Changing an antibody Fv against Immunity protein 51

The target is Immunity protein 51 from Actinomycetes: MDGVEVAEIAPGEYSLSLAAGTTDVDDVISELGHEPNGYFWEGIVELLVRSEAPTLEGRFSSDPEAGAFYATSTDRNALDDLAVLLHAVAADGHRLRRLVKFAEANGFEFDD

The starting antibody Fv: VH: EVQLQQSGAELVKPGASVKLSCTASGFTDNNYDVHWVKQRPEKGLEWIGRIYPSNGKTKYDPKFQDKATITADTSSNTAYLQLSSLTSEDTAVYYCAGTSTTGMDYWGQGTTLTVSS VL: DIQMTQSPASLSASVGETVTITCRASGNFLNHLAWYQQKQGKSPQLLVYNADILKDGVPSRFSGSGSGTQYSLKINSLQPEDFGSYYCQHDSFPYTTFGGGTKLEIK

Modelled complex:
Amino acid sequence: MDGVEVAEIAPGEYSLSLAAGTTDVDDVISELGHEPNGYFWEGIVELLVRSEAPTLEGRFSSDPEAGAFYATSTDRNALDDLAVLLHAVAADGHRLRRLVKFAEANGFEFDD
Amino acid sequence: EVQLQQSGAELVKPGASVKLSCTASGFTDNNYDVHWVKQRPEKGLEWIGRIYPSNGKTKYDPKFQDKATITADTSSNTAYLQLSSLTSEDTAVYYCAGTSTTGMDYWGQGTTLTVSS
Amino acid sequence: DIQMTQSPASLSASVGETVTITCRASGNFLNHLAWYQQKQGKSPQLLVYNADILKDGVPSRFSGSGSGTQYSLKINSLQPEDFGSYYCQHDSFPYTTFGGGTKLEIK
Repeated sequence: MDGVEVAEIAPGEYSLSLAAGTTDVDDVISELGHEPNGYFWEGIVELLVRSEAPTLEGRFSSDPEAGAFYATSTDRNALDDLAVLLHAVAADGHRLRRLVKFAEANGFEFDD
Repeated sequence: EVQLQQSGAELVKPGASVKLSCTASGFTDNNYDVHWVKQRPEKGLEWIGRIYPSNGKTKYDPKFQDKATITADTSSNTAYLQLSSLTSEDTAVYYCAGTSTTGMDYWGQGTTLTVSS
Repeated sequence: DIQMTQSPASLSASVGETVTITCRASGNFLNHLAWYQQKQGKSPQLLVYNADILKDGVPSRFSGSGSGTQYSLKINSLQPEDFGSYYCQHDSFPYTTFGGGTKLEIK
């Protein structure tokens, strides 16, 4: 898995993590004028929840950093579902490029 | 060469506030979190919080949430730590540190704050 | 709350010895653990990040290992410049925390 991991970090508490610089699409992100950091991936997660997985809304908390993206929840299934979505985007530069360009054309601003 | 330069030593009275600074140079971009770390004499390191200067987002250790305010000015590449309602417990060396990975790659030289009764 | 214990708190060793410092947690750090060296009167310096990645310029006698709830810093063939304090640090949940530190002294 291209850096997307889900683990129990305390009893009944789970974290999804994606370390910066660990995906096949990092070069595409840079070509698009963005930083492949946790703040960028927070934006991708927000877009995915809004457009593809509205059932994830409110089921996790994001905690981005320059070096990694984190999401935490007591609901492991929510994080597992999010991990599947993130893995798919992180493995497909064409999908990532289309998502970023569409979001920017519609006024979405990444915090990266 | 990347450097973090911190403001000079401070001697302040209890009850006052102080604002410490940390200026970055030698960076090619602003893709760093800036952390603030406290070290009291003969004690270990305590994380206070961080800021991502490019968007102003912060996070604090709950122990410092009512004591510390972290801000940044990207035009001057400077991060700030403001400490309020100072007591003798605030006497310490304060470090800024930068990270673009999961480790704090760059450290300032530290600023000594002395709160005198 | 994740509980984190760094051990030992202090350690005496001779030049040429091999030592190991450990950091244990009640939960998984997802390998987001770093090790720092602080010599007296100086700022901390990063040695290892992501559990086992050595920062450029750090001597190869230092190595990090571990996963999940237990991580170690190993120093092979101690040199005079290796004496000082060592800290582990994690940032995976809910906020960044340093271990209590290990003071490594010359025997």

Binder residues carry H: for the heavy chain or L: for the light, numbered sequentially along each; target residues have no prefix. The site is acidic. The heavy chain faces Asn37, helical Tyr39 and Glu42, the stretch from Asp63 to Gly67, and the terminal Asp111 and Asp112. The light chain faces strands bearing Ala7, Ile9, Tyr70 and Thr72. Every structure here, and every gain, loss or tie, is computed rather than measured.

Round 1. In the starting design, our current lead, H:Asn55 hydrogen-bonds to the Asp111 backbone and L:Leu30 rests on Ala7. How does H:Asn55→His/L:Leu30→Arg affect binding?

Result: Predicted binding is essentially unaltered, so the lead stays. Histidine keeps the backbone bond, while arginine lies against Glu5 without forming a salt bridge. The pair seems to swap contacts for others of similar worth.

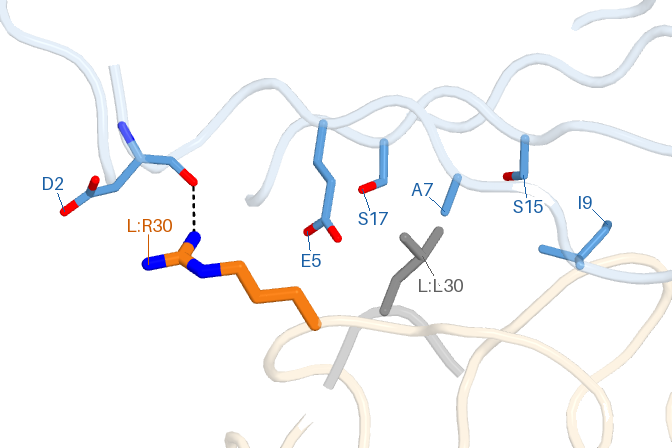
L:Leu30→Arg near Glu5 and Ala7, with the old side chain gray, the new one orange and target residues blue. Dashes in these pictures mark polar contacts in a single prediction; the discussion ignores those that don't recur across predictions.

Round 2. H:Asp33 hydrogen-bonds to Tyr39 and the Ala66 backbone, and L:Asp91 to Tyr70; both sit near the like-charged Glu65. Which way does H:Asp33→Gly/L:Asp91→Gln move binding?

Result: Sharply downward in the prediction, with no reliable placement on the target. Any relief from repulsion may be outweighed by lost hydrogen bonds, which glycine has no side chain to make.

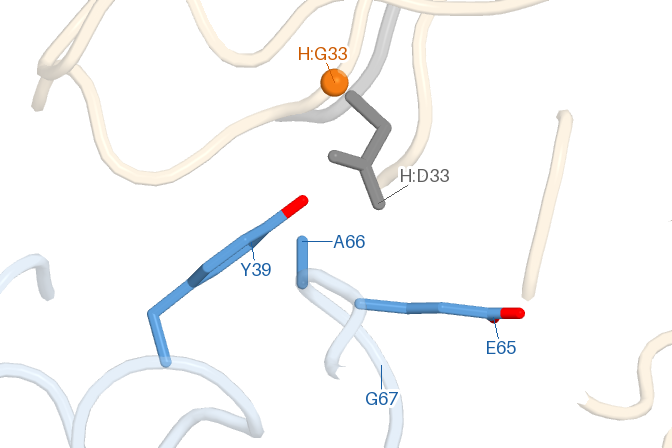
H:Asp33→Gly laid onto the lead's pose, near Tyr39, Glu65 and Ala66.

Round 3. H:Asp33 also nestles against Ala66, and H:Asn55 against Asp111. Is H:Asp33→Tyr/H:Asn55→Tyr an improvement or a liability?

Result: A severe predicted liability, and the pose is uncertain. A ring may not fit where the short aspartate sits, though either change could be responsible.

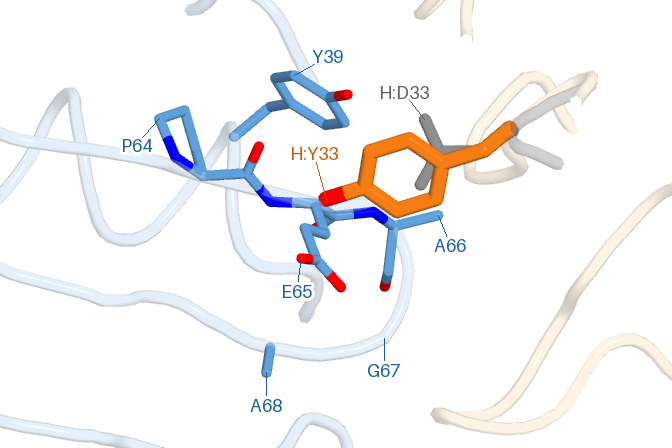
H:Asp33→Tyr laid onto the lead's pose, near Tyr39, Glu65 and Ala66.

Round 4. In CDR-L1, L:Gly27 grazes Ile9 and L:Asn28 leans on Ala7. Does L:Gly27→Ser/L:Asn28→Pro improve recognition of the target?

Result: No, predicted recognition is much worse, and no dependable pose emerges. Such modest contacts hardly explain it; losing glycine and adding proline both restrict the backbone and may reshape the loop.

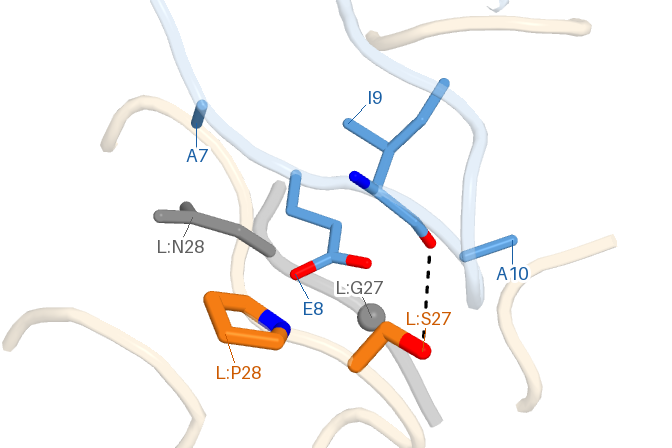
L:Gly27→Ser/L:Asn28→Pro beside Ala7, Glu8 and Ile9.

Round 5. H:Tyr52 hydrogen-bonds to Asn37 and the Asp112 backbone while lying against Tyr39, Ala66 and Asp112. H:Thr102 only brushes Gly67. What is the effect of H:Tyr52→Trp/H:Thr102→Arg?

Result: Unfavourable: modelled binding suffers. Tryptophan still meets Tyr39 and Asp112 and bonds to the Asp111 backbone, but gives up Asn37 and Ala66. Nearby H:Lys57 loses its salt bridge to Asp111, and the arginine finds no lasting partner. The larger ring may unsettle its neighbours.

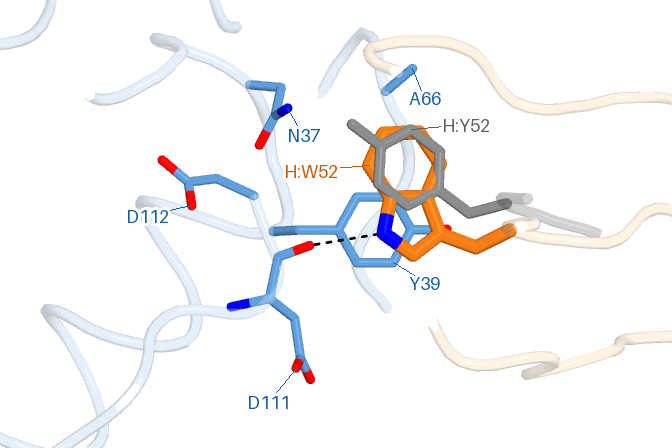
H:Tyr52→Trp among Asn37, Tyr39, Asp111 and Asp112.

Round 6. H:Lys59 forms a salt bridge with Asp63, and H:Ser100 skims Ala66 and Gly67. In which direction does H:Lys59→Leu/H:Ser100→Ile take binding?

Result: Predicted binding deteriorates greatly, leaving no trustworthy pose. Leucine cannot pair with a carboxylate, and isoleucine may crowd the target's loop; either could contribute.

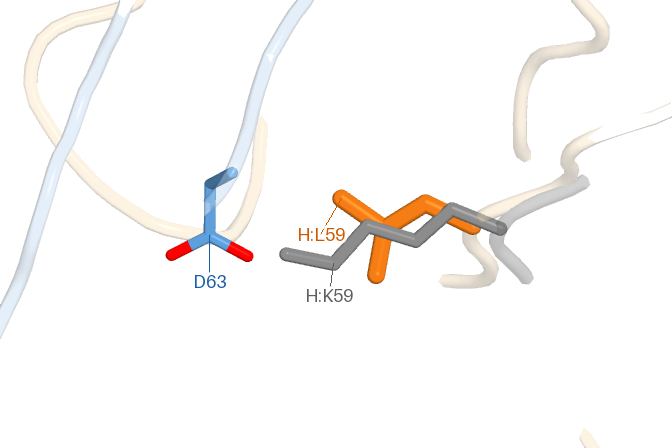
H:Lys59→Leu beside Asp63.

Round 7. H:Tyr52 sits among Asn37, Tyr39, Ala66 and Asp112. Does H:Tyr52→Leu alone help or hinder?

Result: It is a major liability in the model, which cannot place the binder with confidence. Leucine is hydrophobic but has neither a flat ring nor a hydroxyl, suggesting that this spot needs tyrosine's shape and hydrogen bonding.

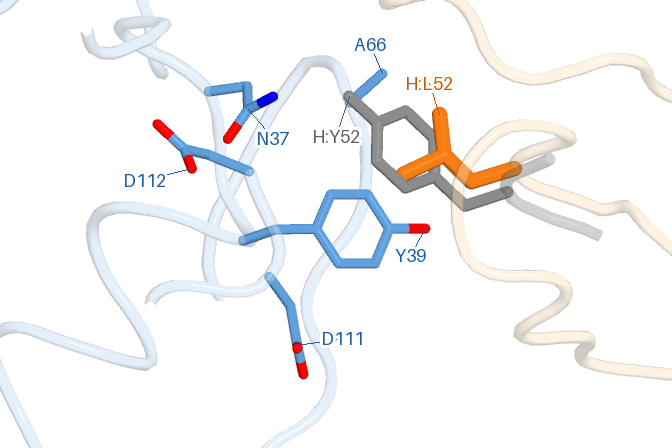
H:Tyr52→Leu near Asn37, Tyr39, Ala66 and Asp112.

Round 8. H:Tyr52 and H:Ser100 both border Ala66, the serine only just. Does H:Tyr52→Leu/H:Ser100→Phe give better recognition?

Result: No, computed recognition worsens greatly, again without a settled pose. The leucine alone suffices for such a loss, and a ring added in CDR-H3 does not make up for it.

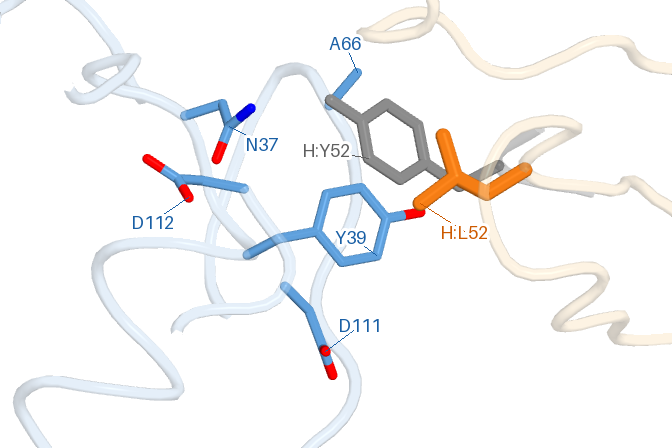
H:Tyr52→Leu from the double variant, near Asn37, Tyr39 and Ala66.

Round 9. H:Asn55 holds the Asp111 backbone, and L:Asn28 touches Ala7. What does H:Asn55→Gly/L:Asn28→Thr do to binding?

Result: The predicted effect is unfavourable, and the pose is doubtful. Glycine removes the side chain that meets Asp111, a plausible cost that cannot be separated from the threonine's effect.

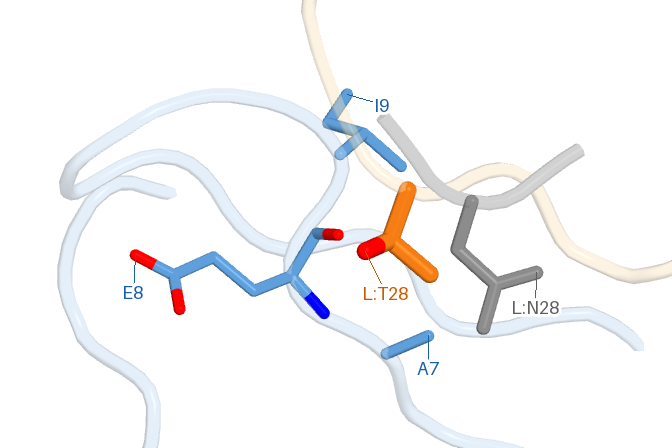
L:Asn28→Thr beside Ala7, Glu8 and Ile9.

Round 10. L:Leu30 lies on Ala7, while L:Phe93 in CDR-L3 presses against Ile9, Glu13 and Thr72. Does binding rise, fall or hold with L:Leu30→Arg/L:Phe93→Gly?

Result: Predicted binding rises, and this variant becomes the current lead. Arginine again lies against Glu5. Glycine makes only glancing contact with Asp63, Glu65 and Tyr70, but neighbouring L:Pro94 now reaches Thr72. Shedding the ring may let the loop settle better on the strands, although neither change is tested alone.

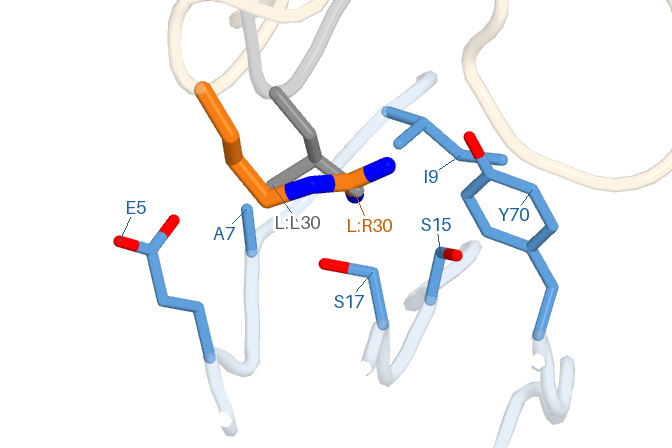
L:Leu30→Arg near Glu5, Ala7 and Ser17.

Round 11. In the new lead, H:Asp33 still bonds to Tyr39 and the Ala66 backbone, close to Glu65. Is H:Asp33→Gly by itself an asset or a liability?

Result: A large predicted liability, with no credible pose. This isolates the aspartate, whose hydrogen bonds and fit appear to be worth more than any repulsion from Glu65 costs.

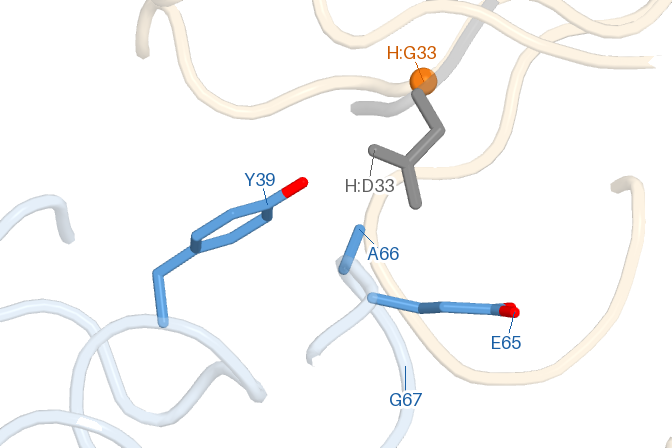
H:Asp33→Gly near Tyr39, Glu65 and Ala66.

Round 12. L:Arg30 rests against Glu5. Does L:Arg30→Ile improve recognition?

Result: No; predicted recognition is about the same, and arginine stays. Isoleucine only skirts Glu5, Ala7, Ser17 and Tyr70. The position seems tolerant, which points indirectly to L:Gly93 as the source of the gain in round 10.

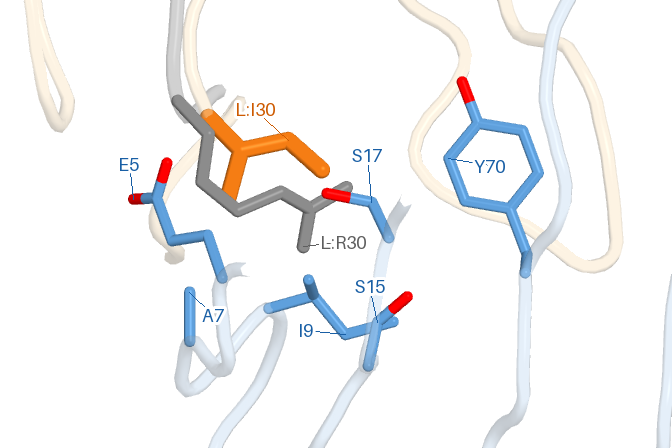
L:Arg30→Ile near Glu5, Ala7, Ser17 and Tyr70.

Round 13. H:Lys57 lies along Tyr39 and forms salt bridges with Glu42 and Asp111. How would you characterise the effect of H:Lys57→Arg?

Result: Favourable: modelled binding improves, and this is now the current lead. Arginine keeps the same partners, and L:Pro94 gains contact with Ile9. The contact pattern explains little, but a broad, flat guanidinium group may be better at spanning carboxylates beside an aromatic ring.

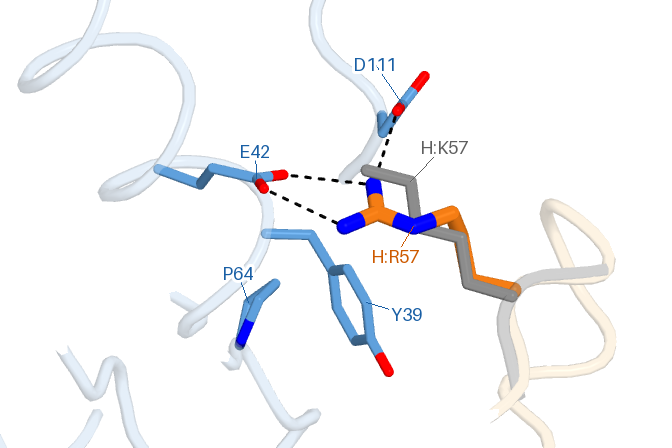
H:Lys57→Arg with Tyr39, Glu42 and Asp111.

Round 14. H:Arg50 forms a salt bridge with Glu65 and bonds to the Pro64 backbone; L:Thr96 has no consistent target contact. Which way does binding go with H:Arg50→His/L:Thr96→Lys?

Result: Upward in the prediction, and both changes join the current lead. Histidine simply rests against Glu65, while L:Lys96 and H:Lys59 each gain a salt bridge to it. L:Asp91 loses some contact with Tyr70. The smaller histidine may make room for the lysines, but the credit belongs to the pair of changes.

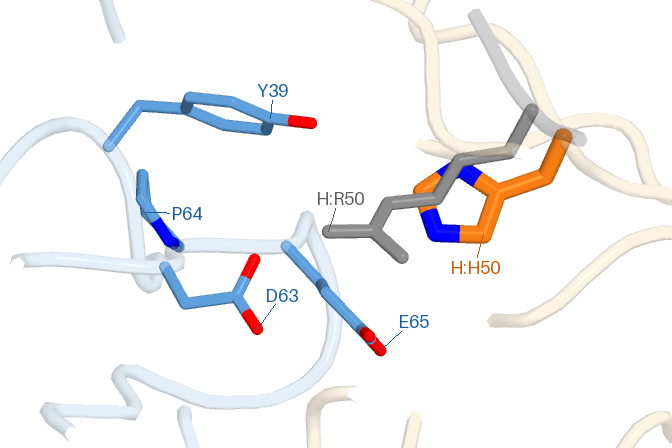
H:Arg50→His near Asp63, Pro64 and Glu65.

Round 15. H:Tyr52 still bonds to Asn37 and contacts Tyr39, Ala66 and Asp112; L:Pro94 sits on Ile9 and Thr72. Does H:Tyr52→His/L:Pro94→Phe improve binding, or is it a liability?

Result: It is a serious predicted liability. Histidine retains only Tyr39, phenylalanine leaves the proline's partners and just grazes Asp63, and H:Asn31 loses a hydrogen bond to Glu35. Both chains appear to loosen their grip.

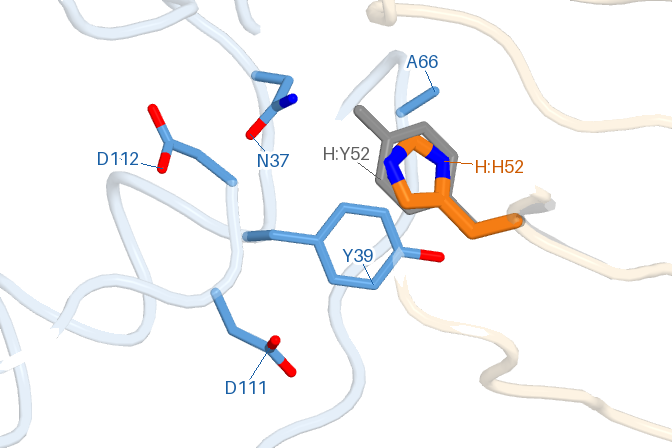
H:Tyr52→His near Asn37, Tyr39, Ala66 and Asp112.

Round 16. H:Thr101 lightly touches Gly67, and L:Pro94 covers Ile9 and Thr72. Is the target better recognised with H:Thr101→Gly/L:Pro94→Phe?

Result: No, recognition is predicted to worsen. Glycine keeps the faint Gly67 contact, but phenylalanine merely brushes Glu13, Asp63 and Thr72, and L:His32 lets go of Ser17. The contacts suggest that compact proline suits these strands better, though its role is not isolated.

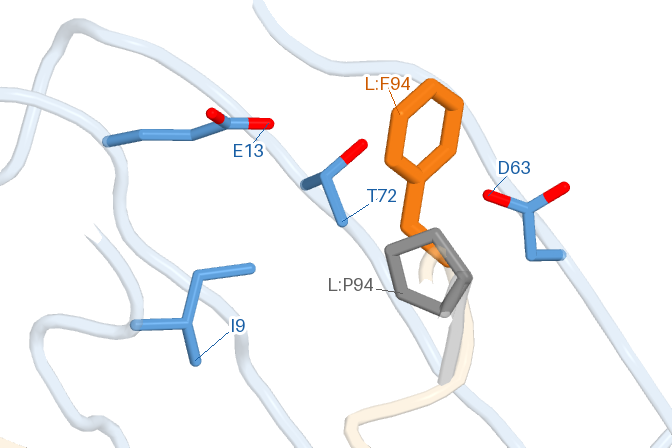
L:Pro94→Phe near Ile9, Glu13, Asp63 and Thr72.

Round 17. H:Tyr52 spans Asn37, Tyr39, Ala66 and Asp112, while L:Gly27 scarcely reaches Glu8. What effect does H:Tyr52→Lys/L:Gly27→Arg have?

Result: An unfavourable one: computed binding suffers. Arginine gains a salt bridge to Glu8 and lies over Ile9 and Ala10, but lysine keeps only Tyr39, and H:Asn31 loses its bonds to Glu35 and Asn37. The new charge pair apparently cannot repay the losses around the tyrosine.

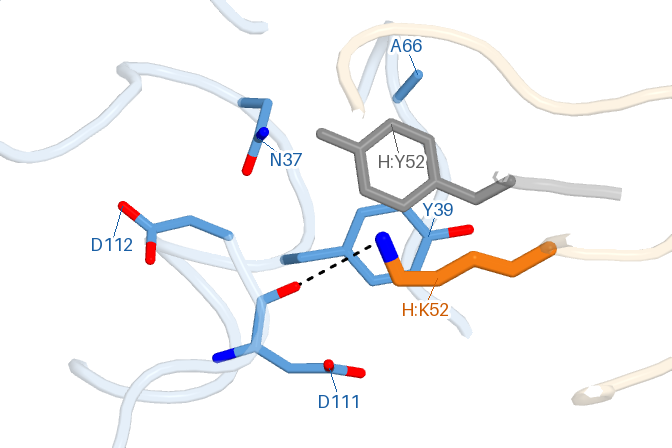
H:Tyr52→Lys near Asn37, Tyr39, Asp111 and Asp112.

The best design is the lead from round 14, carrying H:Arg50→His/H:Lys57→Arg/L:Leu30→Arg/L:Phe93→Gly/L:Thr96→Lys. It is predicted to bind far better than the start, with a confidently modelled interface.

Its sequence: VH: EVQLQQSGAELVKPGASVKLSCTASGFTDNNYDVHWVKQRPEKGLEWIGHIYPSNGRTKYDPKFQDKATITADTSSNTAYLQLSSLTSEDTAVYYCAGTSTTGMDYWGQGTTLTVSS VL: DIQMTQSPASLSASVGETVTITCRASGNFRNHLAWYQQKQGKSPQLLVYNADILKDGVPSRFSGSGSGTQYSLKINSLQPEDFGSYYCQHDSGPYKTFGGGTKLEIK

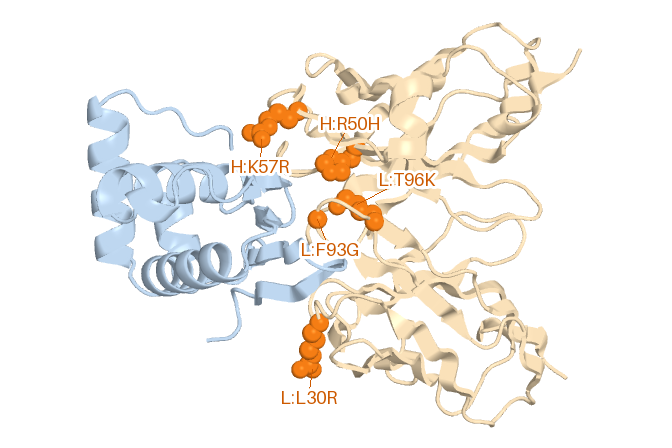
The whole final complex, with the target pale blue, the binder pale orange and side chains that differ from the start as orange spheres.

What does this target want? The predictions favour a heavy-chain core of H:Asp33, bonding to Tyr39 and the Ala66 backbone, and H:Tyr52, bonding to Asn37 beside Tyr39. Every variant that replaces either fares worse. H:Asn31 and H:Asn55 add polar contacts at the edges.

They also favour positive side chains placed where they reach carboxylates: H:Arg57 between Glu42 and Asp111, H:Lys59 at Asp63 and Glu65, and L:Lys96 at Glu65 together with the smaller H:His50. On the strands, they favour a compact CDR-L3 with L:Gly93 and L:Pro94, supported by L:Phe29 lying across the sheet and by L:His32 and L:Asp91 bonding to Tyr70. L:Arg30 appears replaceable.

Avoid removing a hydrogen-bonding aspartate merely because it sits near another acid, or trading H:Tyr52 for extra charge. Be wary, too, of bulky replacements for H:Ser100 or L:Pro94 and of stiffening CDR-L1, although those predicted losses all come from paired changes.